Tuning a minibinder against a bacterial amino acid biosynthesis protein

The target was an amino acid biosynthesis protein from Lactobacillaceae: MQIHTLGPAATDSCQAAQYYIKHYLKKQTQQSVRVVLHPSFEKLFEQFSLLANDLLVIPAAFCSRKLNLTWGEWHYRNLSKLELQDSFIYPLAPMVLLENMASTSQIAYTHAALSDLILQFIQPQKLRCSASKYAAYQEYLVDGQYVLTNEKNVKLRSTEKVLQRFTPQMVWTVYQIKEFSK

The starting design was a minibinder of 94 residues: SDDDIEIVFAFDSVENLVESIIEKLEDRLGERFTPAERARLDARIRRFYAENYDELEGGPDPERPKGVRIRDFYRSADGREIDLDLEVVPLVQR

This is the structural model for those sequences.
Amino acid sequence: MQIHTLGPAATDSCQAAQYYIKHYLKKQTQQSVRVVLHPSFEKLFEQFSLLANDLLVIPAAFCSRKLNLTWGEWHYRNLSKLELQDSFIYPLAPMVLLENMASTSQIAYTHAALSDLILQFIQPQKLRCSASKYAAYQEYLVDGQYVLTNEKNVKLRSTEKVLQRFTPQMVWTVYQIKEFSK
Amino acid sequence: SDDDIEIVFAFDSVENLVESIIEKLEDRLGERFTPAERARLDARIRRFYAENYDELEGGPDPERPKGVRIRDFYRSADGREIDLDLEVVPLVQR
């Protein structure tokens, strides 16, 4: 049995897939399970014809800038190719909102998907969207006053204050990839 | 503790394999490789592909190809060592 999701192994997606195997699949089957990690969900979607009868784990918060597509739109576009089999709740990695108290830049950094969340707590003059939560932290270290990033990325400096901590729950969806309809 | 769960990394071309490994190493370093470092890594990964070609492209079950494990060390120019230990599988084209 194979389960496909986003890599690398440290991602929330890989952790959620392993959780699903341990708490749901292994209680129902004795089959060995292989988690197959892909470099992006977009790349994975190109491969459905090769992955027939395998499972896919994807978060309901999925959003593709490349495809201009949210999870809901993706779900509808793929009704003929996918069968939704399950959903479960599993947390994302802990995040922190930091302020550099020595900065007056009024610049905040975050991943684009977190823009509305960060703005609930701060009123910066400029919000810059980074390619990842890790990139947001690196850019913030250069010239930022605020950042929303993963807690594991942070080496807290003496001038910094943790404004908020988040460990959001996420809805994860489990699909069976249908056999290729020839 | 979870010996029954096998974690593998998919690739659909040698170019994708090279790119994926290099990007993973850059993410762990927090910086980009120079063109010279990238060329050396490219050559090492392509050599791995060539040395394991039979297992990667012609394994006994094309619907469930064998994983091949890459175990190596990368040493950055500033002397940091990064262990590369991952299992990769080809996505079989039909």

The site on the target included a strand running from V33 to H38, a loop carrying P8, A9 and A10, and nearby helix residues such as Q15, K22 and L50. All structures and binding effects described here were computed, not measured. Each round made one substitution in the reference, the best design up to that point. The first reference was the starting design, which could not be placed on the target with confidence.

In round 1, P65E weakened predicted binding. It replaced a rigid proline in a binder loop with a flexible, negatively charged glutamate. Neither version had a reliable placement, so contacts could not explain the loss, and P65 stayed.

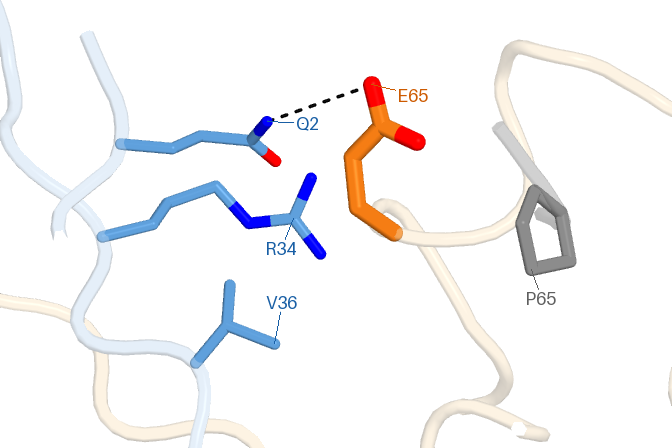
P65E near target Q2, R34 and V36, with the old binder laid onto the new pose, the old side chain in gray, the new one in orange and target residues in blue. The close-ups each come from a single predicted structure, whose polar contacts are dashed; only those that persist from model to model count as bonds in the text.

In round 2, the predicted effect of E6Q was stronger binding, and the variant became the reference. The binder now had a credible position, with Q6, in its first strand, making backbone hydrogen bonds to target V33 and V35 and resting against R34. This is how neighboring strands pair in a sheet. Glutamine may have suited the pairing because it is generally more comfortable in a strand than glutamate. Simple charge attraction was no explanation, since a negative charge had been removed beside the target's positive R34.

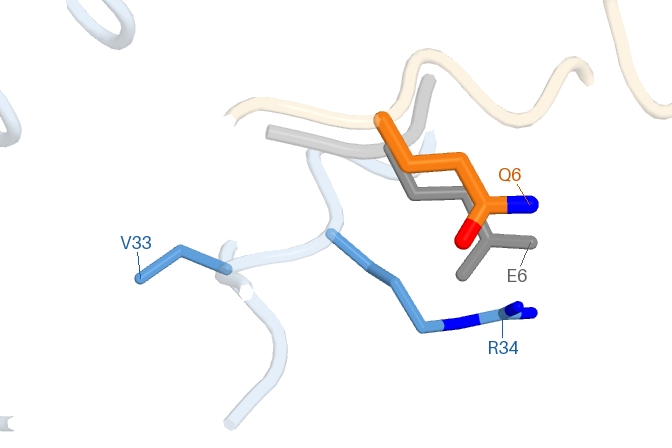
E6Q beside target V33 and R34.

In round 3, predicted binding for F9L was far weaker than for the reference. Binder F9, further along the first strand, had leaned on target L37, whereas the leucine variant could no longer be placed reliably. Leucine is also hydrophobic, so the size or flat shape of the ring probably mattered. F9 was kept.

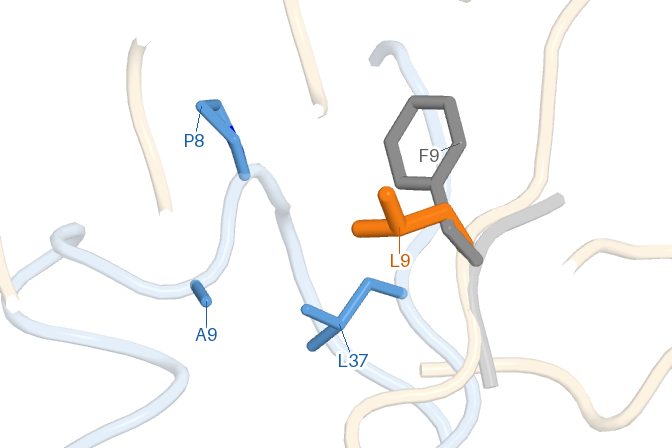
F9L laid onto the earlier design's pose, with target P8, A9 and L37.

In round 4, I7S sharply weakened modelled binding and was dropped. Binder I7 had nestled against target V35 and L37 from the same face of the strand as F9. With serine there, no dependable binding arrangement emerged. A small polar side chain presumably could not cover this hydrophobic patch.

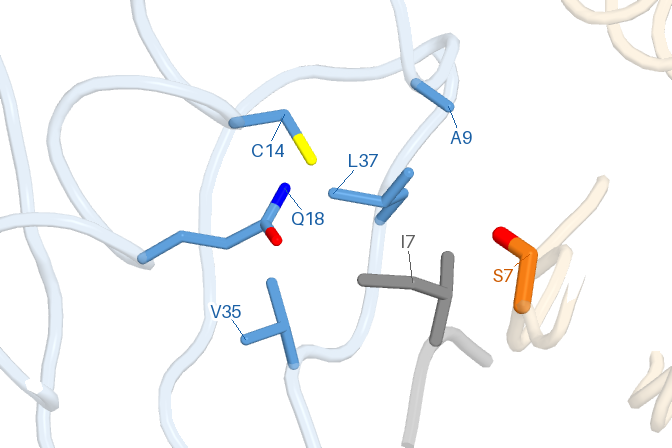
I7S laid onto the earlier design's pose, with target A9, C14, Q18, V35 and L37.

In round 5, the predicted effect of R80G was much stronger binding, and it joined E6Q in the reference. Neither arginine nor glycine at this loop position kept in contact with the target, but the interface shifted elsewhere. Binder P65 settled against target L50, while binder P90 and L91 gained backbone hydrogen bonds to target R34 and Q2, respectively. Salt bridges from binder D12 to target K43 and from binder E87 to target R34 disappeared, as did the contact of binder L91 with target P39. Glycine can adopt backbone angles that strain other residues, so it may have relaxed the loop and let the binder sit differently.

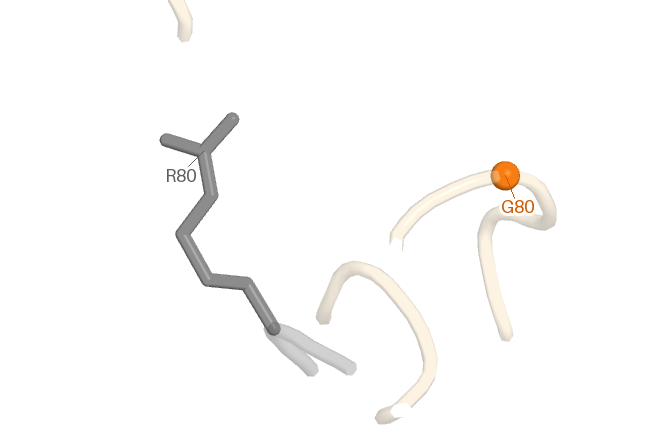
R80G with the old binder laid onto the new pose and no target residue near enough to draw.

In round 6, computed binding for A36E seemed level with the reference, which stayed as it was. This position in the binder's second helix had no lasting contact with the target as either alanine or glutamate, which probably explained why the added charge mattered little.

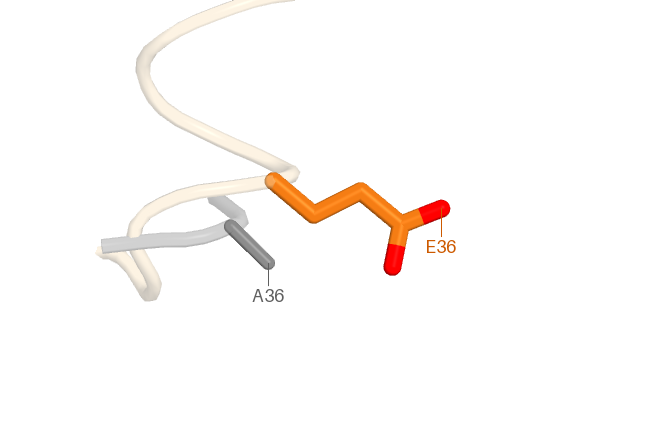
A36E, with no target residue near enough to draw.

In round 7, D4Y greatly weakened predicted binding and was discarded. Binder D4, in the loop leading into the first strand, had only grazed target K26, yet the tyrosine variant had no trustworthy placement. Losing a negative charge near the lysine or adding a bulky ring could have been responsible, though so light a contact did not account for the size of the effect.

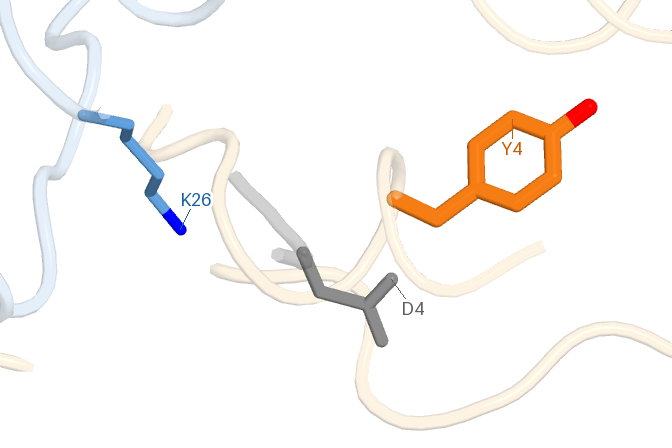
D4Y laid onto the earlier design's pose, with target K26.

In round 8, the predicted effect of D27E on binding was negligible. Binder D27, in the first helix, had rested against target A10. Glutamate, with the same charge and one more carbon, instead reached target Q15 to form a hydrogen bond. The exchange appeared roughly even, and D27 remained.

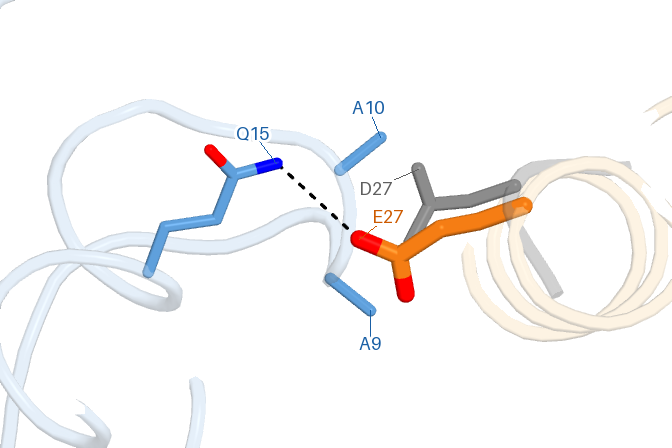
D27E beside target A9, A10 and Q15.

In round 9, predicted binding strength for V92F was lower than for the reference. Binder V92, in the C-terminal tail, had only brushed target L50, and phenylalanine made fuller contact with it. New hydrogen bonds also linked binder Q6 to target R34, and binder E23 to the backbone of target A9 and A10. These added contacts left the decline unexplained, and valine was retained.

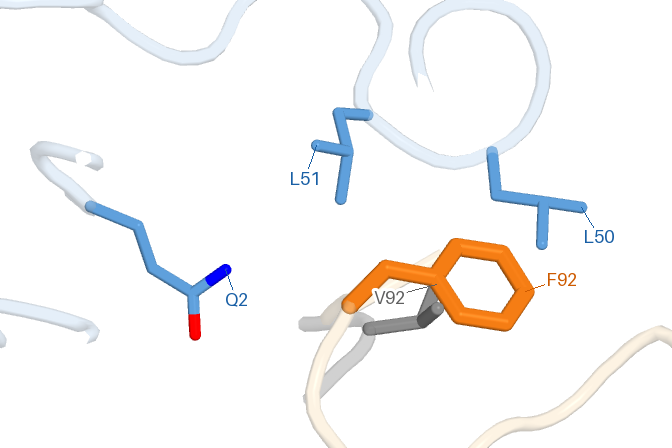
V92F beside target Q2, L50 and L51.

In round 10, D27G left modelled binding about unchanged and was not adopted. Removing the side chain ended this helix position's contact with target A10. Since glutamate and glycine both performed much like aspartate, that contact probably contributed little.

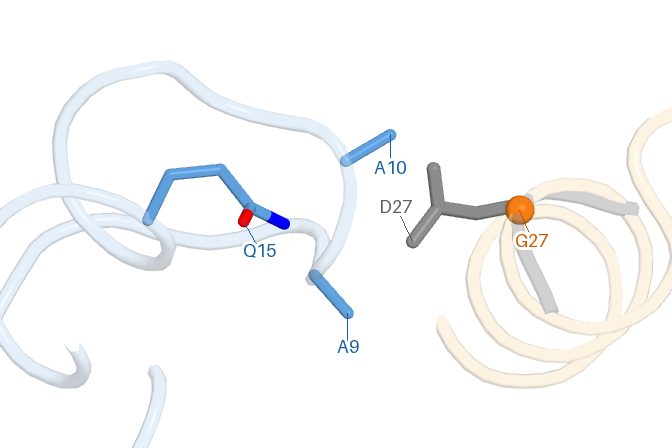
D27G beside target A9, A10 and Q15.

In round 11, D12V was expected to make binding neither stronger nor weaker. Binder D12, in the loop after the first strand, lay against target P39, and valine touched both P39 and K43. Valine can suit a proline ring and the carbon stem of a lysine, but losing a negative charge near K43 may have offset any benefit. The reference kept D12.

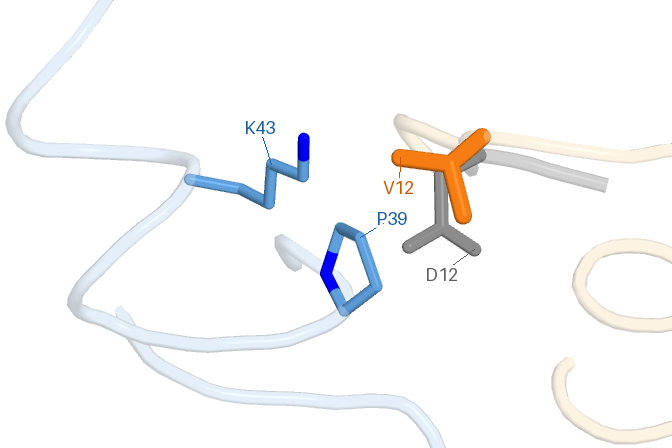
D12V beside target P39 and K43.

In round 12, predicted binding strength for K24S was higher than for the reference, and the substitution was carried forward. Binder K24, in the first helix, had pressed against target A9, whereas serine scarcely reached it. A long, charged side chain may have been an awkward neighbor for the small, nonpolar alanine, so less contact could have meant an easier fit.

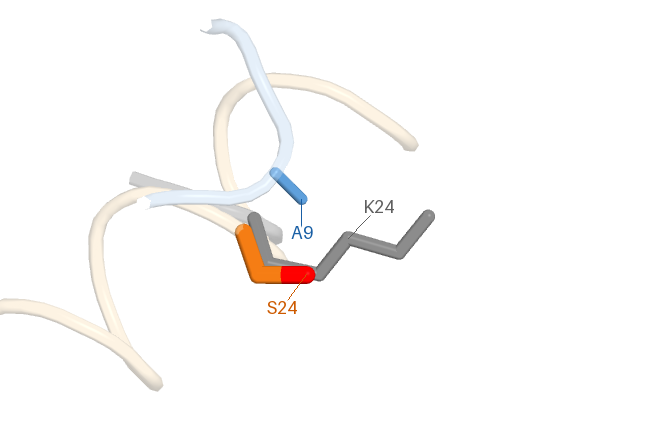
K24S beside target A9.

In round 13, I7M left computed binding essentially unchanged, so I7 stayed. Isoleucine had covered target V35 and L37, while the longer, more flexible methionine reached target A9, C14 and Q18 instead. Taken with the serine result, this suggested that the position needed a sizeable hydrophobic side chain but allowed some freedom in shape.

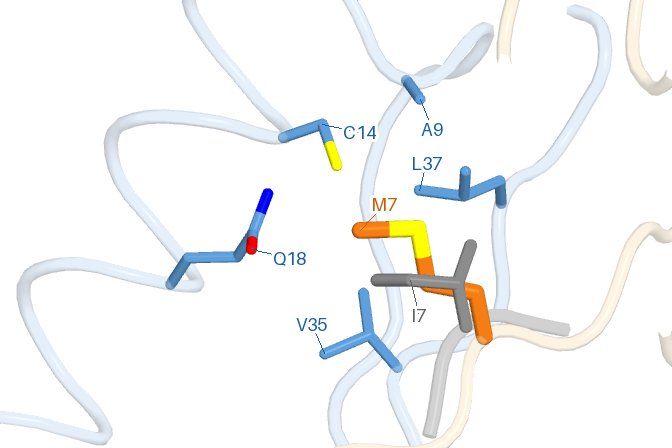
I7M among target A9, C14, Q18, V35 and L37.

In round 14, the expected effect of S20M on binding was close to none. Binder S20, in the first helix, had just skimmed target P8, and methionine spread across target G7, P8 and L37. The cost of holding a flexible side chain still may have cancelled the extra nonpolar contact. Serine remained in the reference.

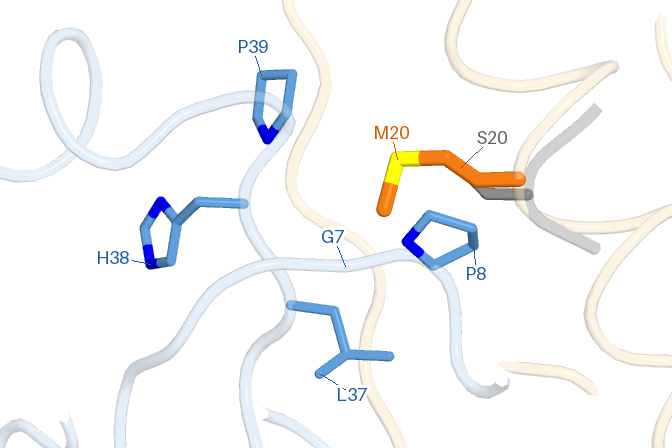
S20M beside target G7, P8, L37, H38 and P39.

In round 15, modelled binding for A50E seemed on a par with the reference, and it was not taken up. Like position 36, this spot in the binder's second helix made no persistent target contact before or after, so the glutamate apparently had nothing to act on.

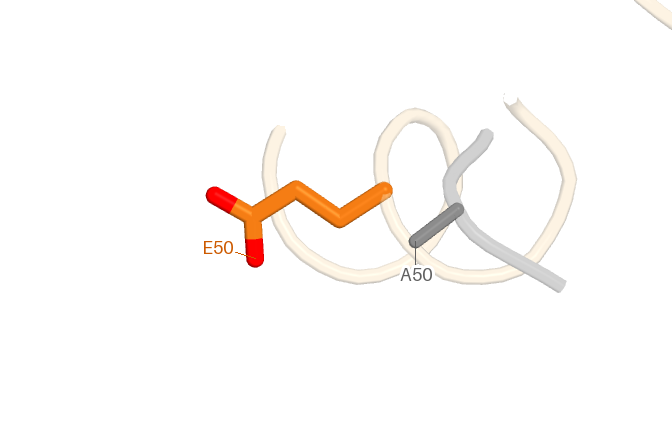
A50E, with no target residue near enough to draw.

In round 16, L91F left predicted binding about the same. This residue in the binder's tail kept its backbone hydrogen bond to target Q2, and the new ring lay against target H4, V36, H38 and L51. Meanwhile, binder D2 lost its salt bridge with target K22, and binder Q93 lost its hydrogen bond to target Q2. The gains and losses may have balanced, and L91 was kept.

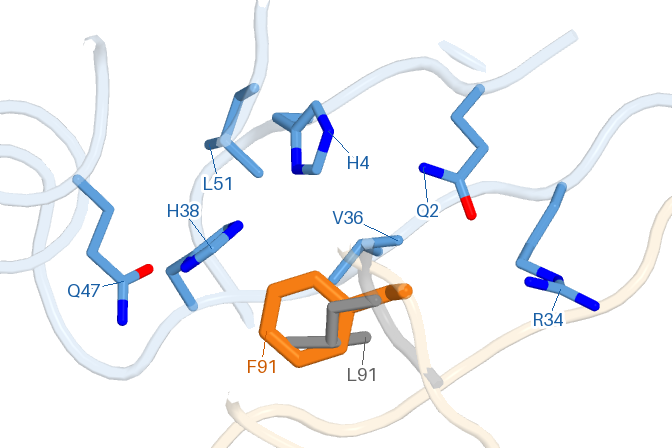
L91F among target Q2, H4, R34, V36, H38, Q47 and L51.

In round 17, the predicted effect of S20I was weaker binding, so S20 stayed. Isoleucine made firmer contact with target P8 than serine had, but the hydrogen bond from binder Q93 to target Q2 was lost. Methionine had been tolerated here, so size or hydrophobicity alone was an unlikely cause. Isoleucine branches close to the backbone, which may have made it harder to fit between the binder's helix and the target's loop.

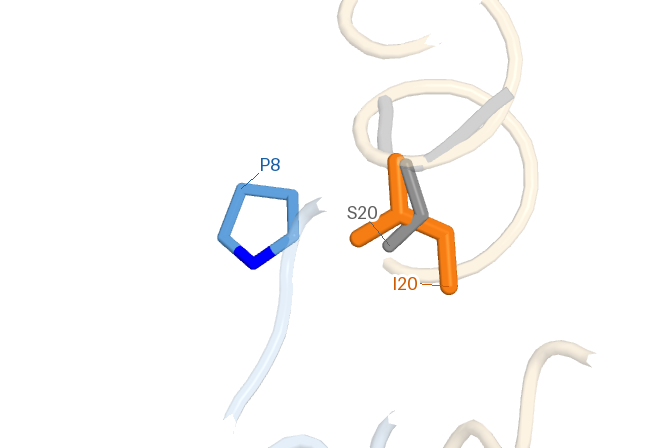
S20I beside target P8.

The best design overall combined E6Q, R80G and K24S, had a confidently modelled interface, and was predicted to bind far better than the start: SDDDIQIVFAFDSVENLVESIIESLEDRLGERFTPAERARLDARIRRFYAENYDELEGGPDPERPKGVRIRDFYRSADGGEIDLDLEVVPLVQR

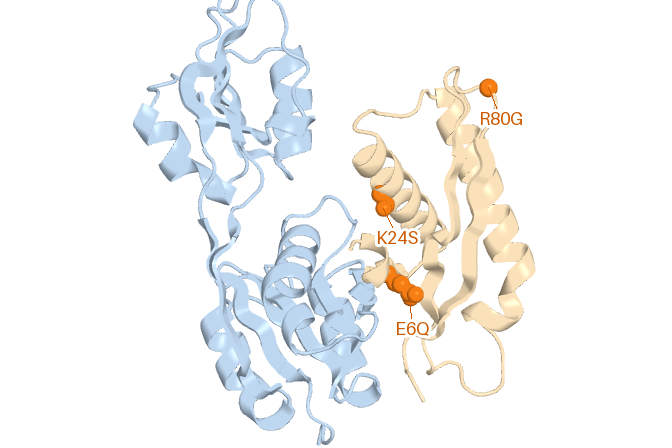
The whole final complex, with the target in pale blue, the binder in pale orange and the side chains that differ from the start as orange spheres.

For this target, the predictions favored a binder that laid a strand along target V33 to L37, paired through the backbone of binder D4, Q6, V8 and A10. They preferred glutamine to glutamate at binder position 6, a substantial hydrophobic residue such as isoleucine or methionine at 7, and phenylalanine over leucine at 9. Around this core, binder I5 lay against target I21 and K22, binder D2 formed a salt bridge with target K22, and binder P90 to Q93 met target R34, Q2 and L50. Small side chains did well at two other binder positions, with serine at 24 facing target A9 and glycine at 80 away from the interface.

The predictions argued most strongly against serine at binder position 7, leucine at 9 and tyrosine at 4, and also against isoleucine at 20, glutamate at 65 and phenylalanine at 92. Binder positions 12, 27, 36, 50 and 91 tolerated what was tried. On the whole, the predictions favored preserving the paired strand and its hydrophobic face, and gave no reward for extra hydrophobic contact around the edges.